User: The target is the iron/manganese transport system periplasmic binding protein SitA, from Enterobacterales.

Target sequence: MPILIKPRLPKPLPPLRKQIAELPENQRWMVTSEGAFSYLARDLGLKELYLWPINADQQGTPQQVRKVVDMVKKNHIPAVFSESTISDKPARQVARETGAHYGGVLYVDSLSTENGPVPTYIDLLKVTTSTLVQGIKAGKREK

Starting nanobody, numbered sequentially along the chain: EVQLVESGGGLVQAGGSLRLSCVASGITIEYHLLAWYRQPPGNERDWVATILDDSIRYADSVKGRFTVSRDNAKNTLYLQMNSLEPEDTATYYCWDMNFDIWGQGTLVTVSS

A model of the two together, with the target as the first chain:
């Protein structure tokens, strides 16, 4: 059974939503390998797409990859991302097969101690939002 | 292509100063979490400092001696190192968390 920690309600979430809202609505997608970001996607106003749900028995099957590839192509999704806790190979495969930009790494449970770079969940949200926005913008410009 | 390139390392006497630079290309670093790490000879990489937005944090061992700054127009991260001690001898790396990419490192040697 996975341990899911609900994010604390961060005070800076409205500025993060504003960054997302500057993107065209049809580009506001969070495409990942595992469905670990549902609360964040909802809170930032992003549509979620993933290869497998959290705790899936099988991960990265040809059928899972095909479904996401078809959706990325159908919706002209500009970027896909990988997660820090799992292999980046499935996300990079989706990017290769669709022409979408590979936008970088999303961090799931990557808090550091106070003697490290990311001691709070708010810091993590800022990094994640920056990665999403810049990846989506880069995918739009690569054409 | 995304790249980070450190420079400014060298040999310096204890008590001296150096300024390191980390130039980014292929990405805009303005909103990224950027960090300096160092790897002393024969040891693992240790966190030195982080900048995220206007927030800068330092490891206890370097507080008051090291200063991080960022020049968004030059897409460059800096580490100003003052009052250097032999224990600061290490290869210094910059890290962009958003892309999980490291520079090649720049060697700093502090002699007694």
């Amino acid at each position: 059974m996975p341990i899911l920690i609900k994010p604390r309600l961060p005070k800076p979430l409205p500025p993060l939503r504003k960054q997302i809202a500057e993107l065209p609505e049809n580009q506001r997608w969070m495409v990942t390998s595992e469905g670990a970001f549902s609360y964040l996607a909802r809170d930032l106003g992003l549509k979620e797409l993933y290869l497998w749900p959290i705790n899936a028995d099988q991960q990265g099957t040809p059928q899972q990859v095909r479904k996401v590839v078809d959706m990325v192509k159908k919706n002209h999704i500009p970027a896909v991302f990988s997660e820090s806790t799992i292999s980046d190979k499935p996300a990079r495969q989706v990017a290769r097969e669709t022409g979408a930009h590979y936008g970088g790494v999303l961090y799931v449970d990557s808090l550091s101690t106070e003697n490290g770079p990311v001691p709070t969940y708010i810091d993590l949200l800022k990094v994640t939002t920056s990665t999403l926005v810049q990846g989506i913008k880069a995918g739009k410009r690569e054409k | 292509e995304v790249q980070l390139v450190e420079s400014g390392g060298g040999l310096v006497q204890a008590g001296g100063s150096l300024r390191l630079s980390c130039v980014a290309s292929g990405i805009t670093i303005e909103y990224h979490l950027l960090a300096w790490y160092r790897q002393p000879p024969g040891n693992e990489r240790d966190w030195v400092a982080t900048i995220l937005d206007d927030s800068i944090r330092y490891a206890d061992s370097v507080k008051g001696r090291f200063t991080v700054s960022r020049d968004n127009a030059k897409n460059t991260l800096y580490l100003q190192m003052n009052s250097l001690e032999p224990e600061d001898t290490a290869t210094y790396y910059c890290w962009d968390m958003n892309f999980d990419i490291w520079g090649q490192g720049t060697l700093v040697t502090v002699s007694s």

Reply: All structures and binding effects here are model predictions, not experimental findings.

User: Assess whether F99M in the binder damages predicted binding.

Reply: It doesn't; predicted binding improves. In CDR3, Phe99 rests against the target's Gly103, whereas Met99 also reaches Tyr102 and Gly104. A flexible chain probably follows this glycine-rich loop better than a rigid ring. This mutant becomes the parent, the design on which further mutations are made.

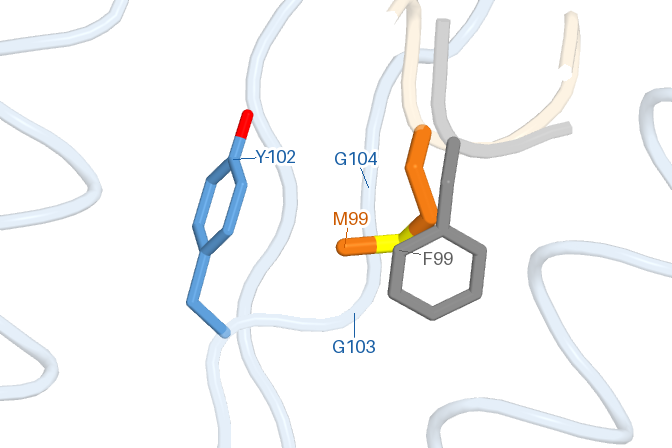
F99M beside target Tyr102, Gly103 and Gly104, with the old side chain gray, the new one orange and the target's residues blue. The close-ups each come from a single predicted structure, whose polar contacts are dashed; the discussion ignores those that don't recur across predictions.

User: Would T50S+R57F+W95M be a gain or a loss?

Reply: A large predicted loss, with no reliable binding pose. In the parent, Thr50 in CDR2 and Trp95 in CDR3 lie against the target's Pro117, while Arg57 in CDR2 hydrogen-bonds to that loop's backbone. Phenylalanine cannot make such bonds, but the blame cannot be pinned on one mutation.

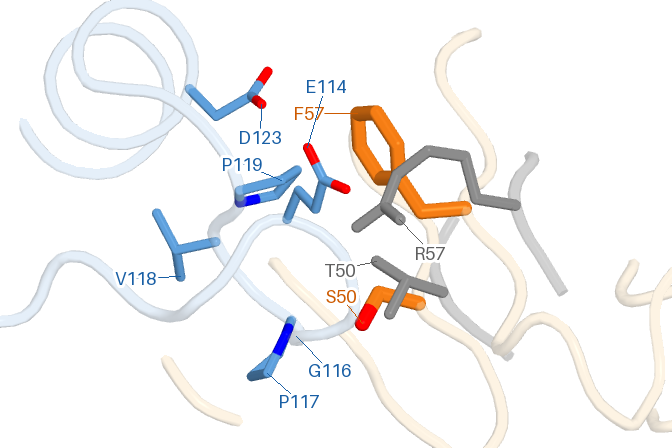
R57F and T50S near target Glu114, Gly116, Pro117 and Pro119.

User: Suppose Y31H+S55R+D100N were present. Would this be a poorer binder?

Reply: No, a better one, by prediction. CDR2's Ser55 has no lasting contact, but Arg55 forms a salt bridge with the target's Asp123. In CDR1, His31 keeps tyrosine's contacts with target Ser130 and Gln134, and neighboring His32 now meets Gln134. CDR3's residue 100 still only grazes the target. The bridge is a plausible contributor, though not isolated here. All three mutations enter the parent.

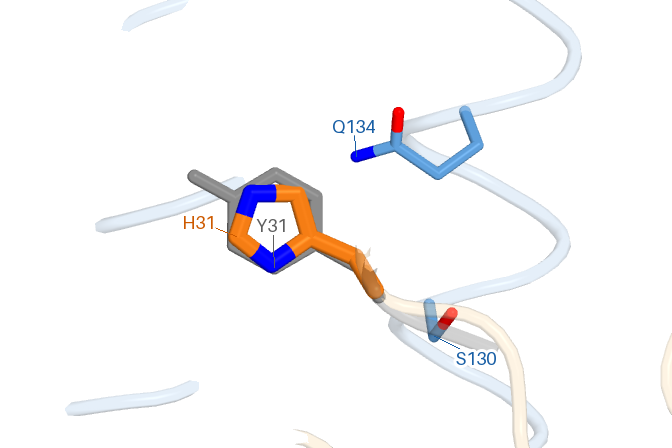
Y31H beside target Ser130 and Gln134.

User: Does T50N bring about stronger binding than the parent's?

Reply: No, predicted binding weakens sharply. Thr50 sits against the target's Pro117, which Asn50 only brushes, and the binder's Arg57 loses its bond to target Glu114. A polar amide probably suits the proline ring less well than threonine's compact, methyl-bearing branch.

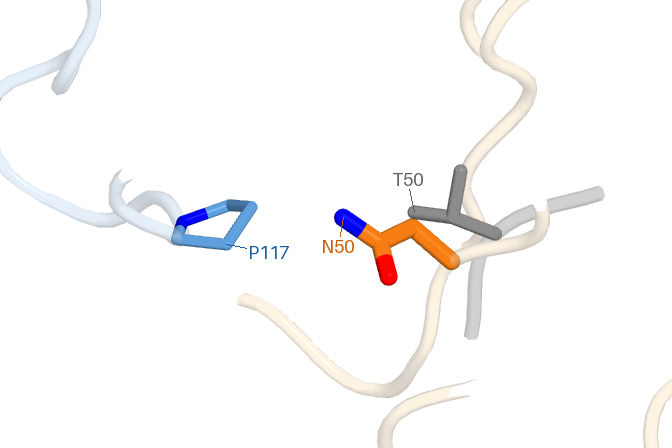
T50N beside target Pro117.

User: True or false: M97R would outperform the parent.

Reply: False, it is predicted to underperform badly. Like Met97, Arg97 in CDR3 makes a backbone hydrogen bond to the target's Tyr107 and nestles against Tyr107, Val118 and Val127, although the binder's Met99 loses touch with Tyr102. With contacts so similar, the likely cost is burying a charge among hydrophobic side chains.

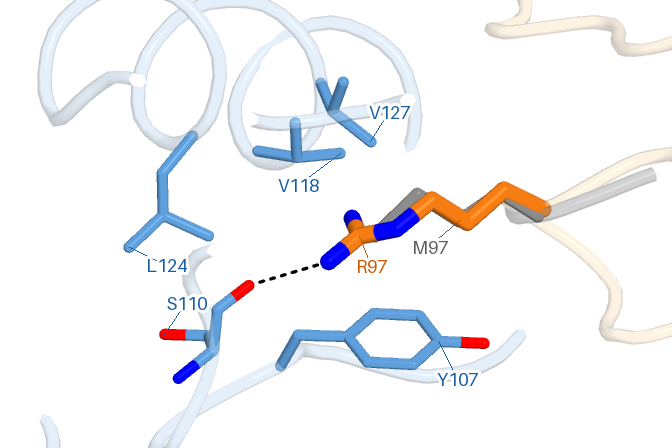
M97R among target Tyr107, Val118, Leu124 and Val127.

User: Does T28E+E30S+A59P improve binding?

Reply: No, it makes predicted binding worse. In CDR1, Glu28 begins to graze the target's Gln134, and Ser30 turns a glancing contact there into a backbone hydrogen bond. Residue 59 in CDR2 stays off the target. The binder's His31 and His32 stop packing against Gln134, though His32 hydrogen-bonds to it, and Leu52 leaves target Lys126. These mixed changes give no clear explanation.

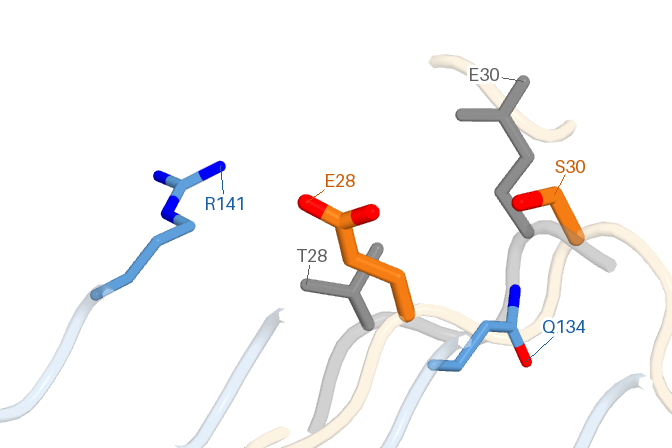
E30S and T28E with target Gln134 and Arg141.

User: Assess whether H31Y+R55T+N98Q damages binding.

Reply: It does; predicted binding suffers greatly. Tyr31 keeps histidine's contacts, but Thr55 gives up the salt bridge to the target's Asp123. In CDR3, Asn98 hydrogen-bonds to target Ser130 and Thr131; the longer Gln98 loses those bonds and leans on Val127 and Thr131, keeping its backbone bond to Val105. Either loss could matter.

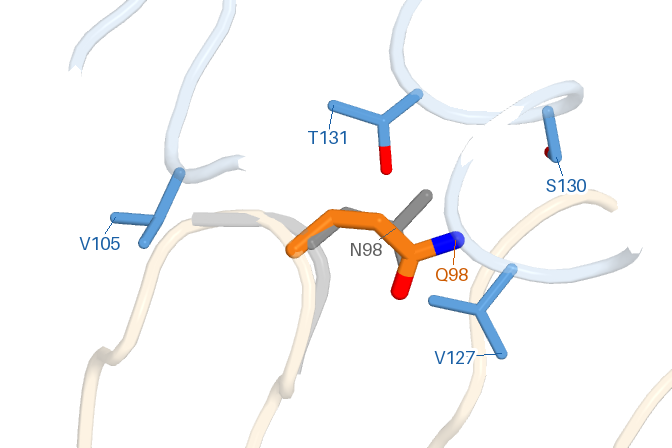
N98Q with target Val105, Val127, Ser130 and Thr131.

User: Would H32R+T50P+N98G be a gain or a loss?

Reply: A large predicted loss. Arg32 adds a hydrogen bond to the target's Gln134, and Pro50 still touches Pro117, but the binder's Trp95 no longer does. Gly98 keeps the backbone bond to target Val105 yet has no side chain for Ser130 and Thr131. That may hurt, though the mutations are not separated.

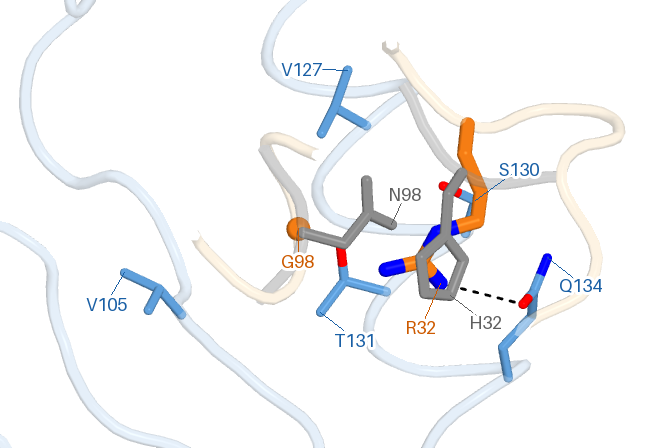
N98G and H32R with target Val105, Ser130, Thr131 and Gln134.

User: Suppose R55L were present. Would the binder be poorer?

Reply: Yes, much poorer in the predictions. Leu55 only skims the target's Asp123, where arginine forms a salt bridge, and the binder's Arg57 loses its bond to Gly116. This lone mutation suggests the charge pairing matters, consistent with the weaker designs carrying serine or threonine here.

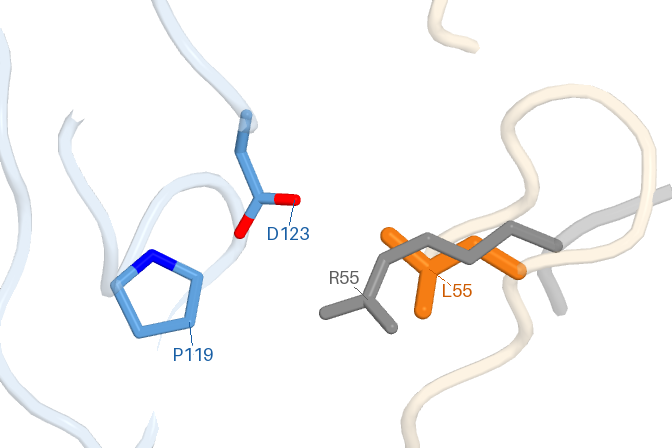
R55L near target Pro119 and Asp123.

User: Does T28S+L52Y+N98F bring about stronger binding?

Reply: No, predicted binding weakens drastically, and no trustworthy pose emerges. In the parent, Thr28 has no regular contact, CDR2's Leu52 lies against the target's Lys126, and Asn98 bonds to Ser130 and Thr131. The rings may crowd this helix, and phenylalanine cannot replace asparagine's side-chain bonds.

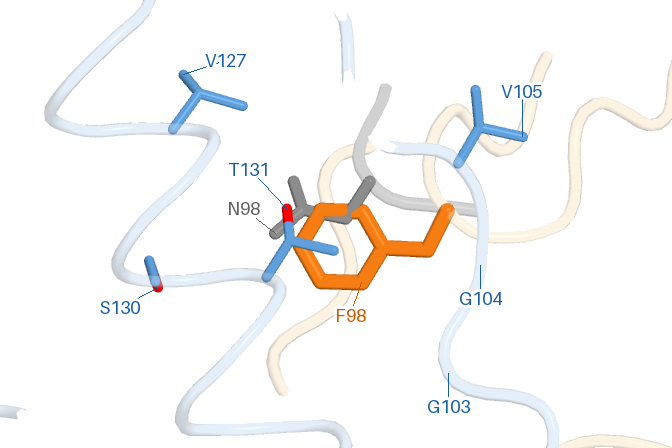
N98F with target Val105, Val127, Ser130 and Thr131.

User: True or false: E30P+R57Q+N100D would outperform the parent.

Reply: False, it is predicted to fall far short. Residues 30 and 100 remain marginal contacts. Arg57 bonds to the backbone of target Glu114 and Gly116 and rests on Pro119, whereas Gln57 just brushes Val118. The binder's Thr50 and Trp95 also come off Pro117. A loosened grip on this loop is the likeliest cause.

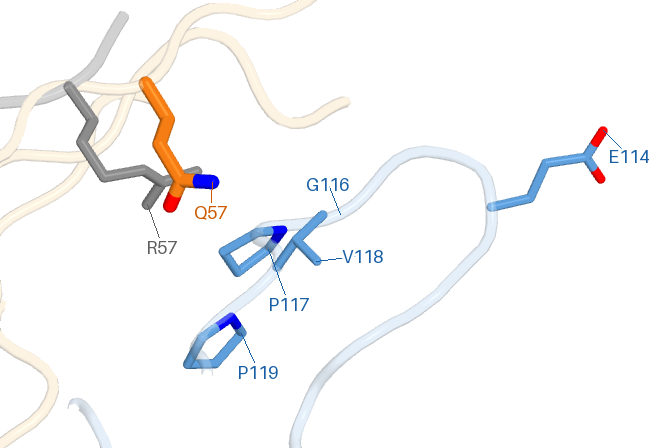
R57Q near target Glu114, Gly116, Val118 and Pro119.

User: Does E30K+L33R+M97L improve binding?

Reply: No, it makes predicted binding far worse, leaving the pose uncertain. In the parent, Glu30 is peripheral, while CDR1's Leu33 and CDR3's Met97 both touch the target's Val127. Arg33 may push a charge into this hydrophobic patch, and branched Leu97 may fit poorly, but neither is tested alone.

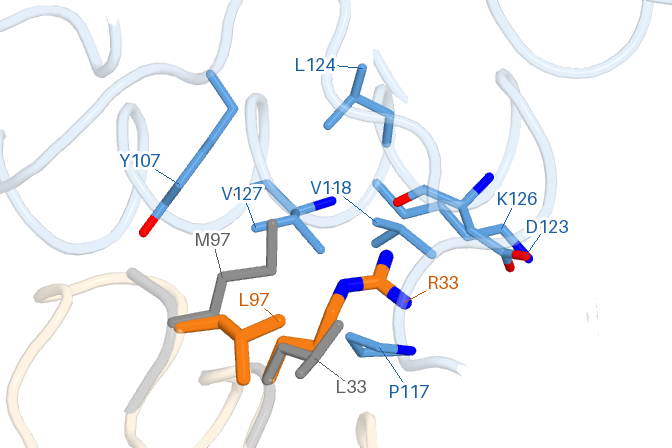
L33R and M97L, laid onto the earlier design's pose, near target Tyr107, Val118 and Val127.

User: Assess whether L33T damages binding.

Reply: It doesn't; predicted binding improves. Thr33 keeps leucine's contact with the target's Val127. The binder's Leu52 now also meets Asp123, and Asn100 settles against Val105, although His31 loses its backbone bond to Ser130. A smaller, uncharged side chain may let the neighboring loops seat better. L33T joins the parent.

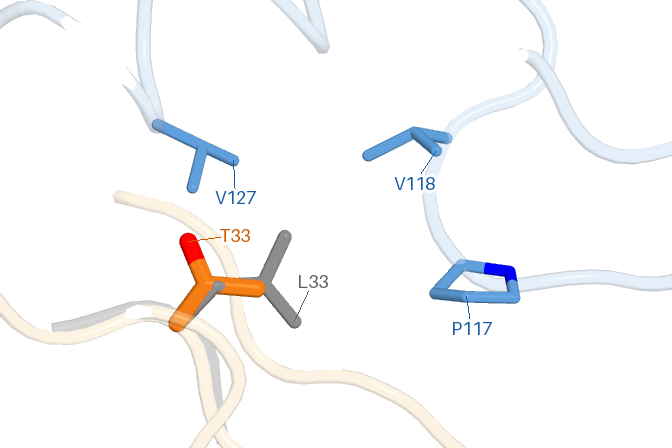
L33T with target Pro117, Val118 and Val127.

User: Would R57S be a gain or a loss?

Reply: A predicted loss. Ser57 holds none of arginine's contacts with target Glu114, Gly116 and Pro119, presumably being too short. The binder's His31 regains its bond to Ser130 and Asn98 adds one to Val127's backbone, apparently without making up the difference.

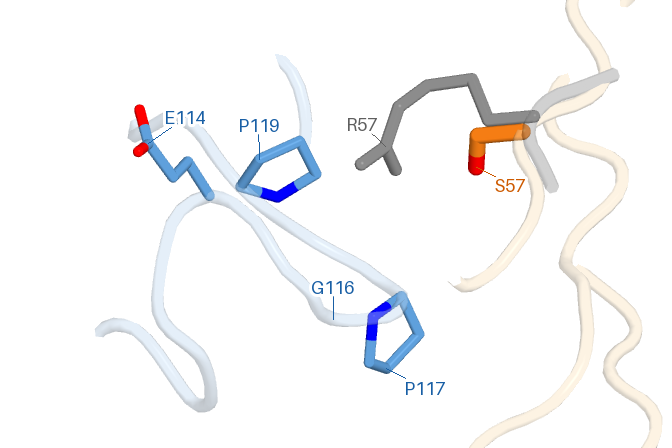
R57S with target Glu114, Gly116, Pro117 and Pro119.

User: Suppose R57M were present. Would the binder be poorer?

Reply: Yes, far poorer, by prediction. Met57 still lies on the target's Pro119 but cannot donate hydrogen bonds to the backbone of Glu114 and Gly116. Length alone seems insufficient without arginine's polar tip. The contacts don't explain why methionine fares worse than serine.

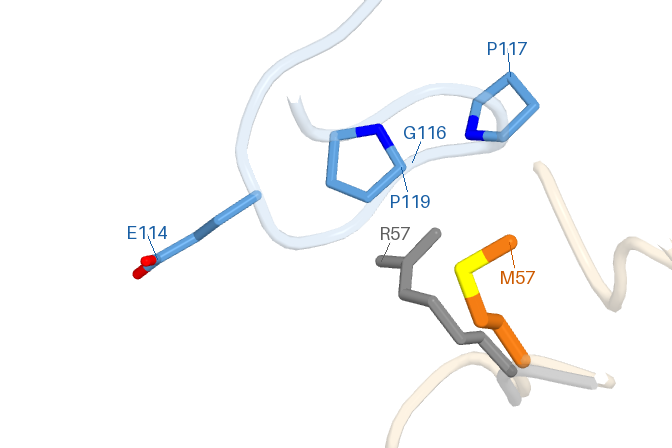
R57M with target Glu114, Gly116, Pro117 and Pro119.

User: Does L52N+R57H+N98Q bring about stronger binding?

Reply: No, predicted binding weakens severely, with no dependable pose. The parent's Leu52 rests on target Asp123 and Lys126, Arg57 holds the Glu114 loop, and Asn98 bonds to Ser130 and Thr131. Disturbing all these sites together probably removes too much support.

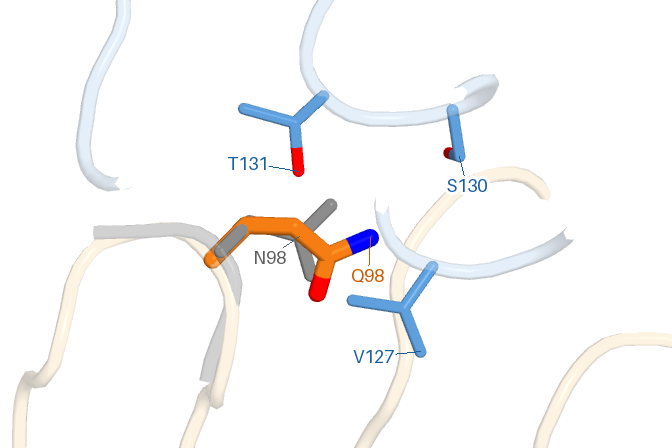
N98Q with target Val127, Ser130 and Thr131.

User: Which design is best overall, and what does this target want?

Reply: The best carries Y31H+L33T+S55R+D100N+F99M. It is predicted to bind far better than the start, with a confidently modelled interface.

Final sequence: EVQLVESGGGLVQAGGSLRLSCVASGITIEHHTLAWYRQPPGNERDWVATILDDRIRYADSVKGRFTVSRDNAKNTLYLQMNSLEPEDTATYYCWDMNMNIWGQGTLVTVSS

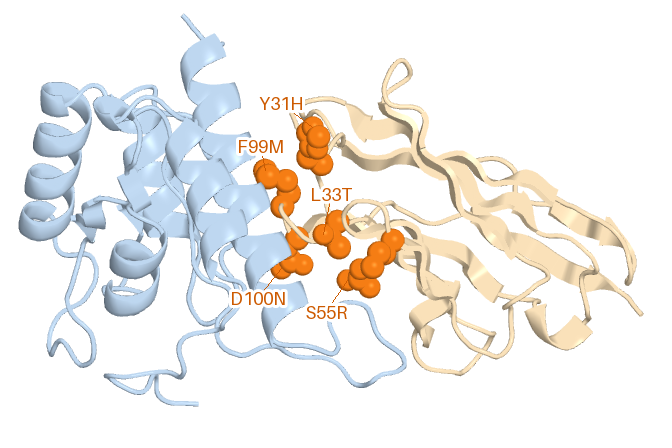
The whole final complex, with the target pale blue, the binder pale orange and side chains that differ from the start as orange spheres.

In CDR2, the predictions favor arginine at 55, paired with the target's Asp123 despite nearby Lys126, and at 57, bonding to the backbone of Glu114 and Gly116. The binder's Thr50, Trp95 and framework Trp47 gather around target Pro117.

In CDR3, they favor methionine at 97 against target Tyr107, Val118 and Val127, and at 99 along Tyr102 to Gly104. Asn98 bonds to Val105, Ser130 and Thr131; every mutant replacing it does far worse, though always alongside other mutations. In CDR1, compact threonine at 33 suits target Val127, while His31 and His32 cover Gln134.

The predictions argue against a charge at 97, asparagine at 50, replacing the arginine at 55 or 57, and counting on extra hydrogen bonds to Gln134 to offset losses elsewhere.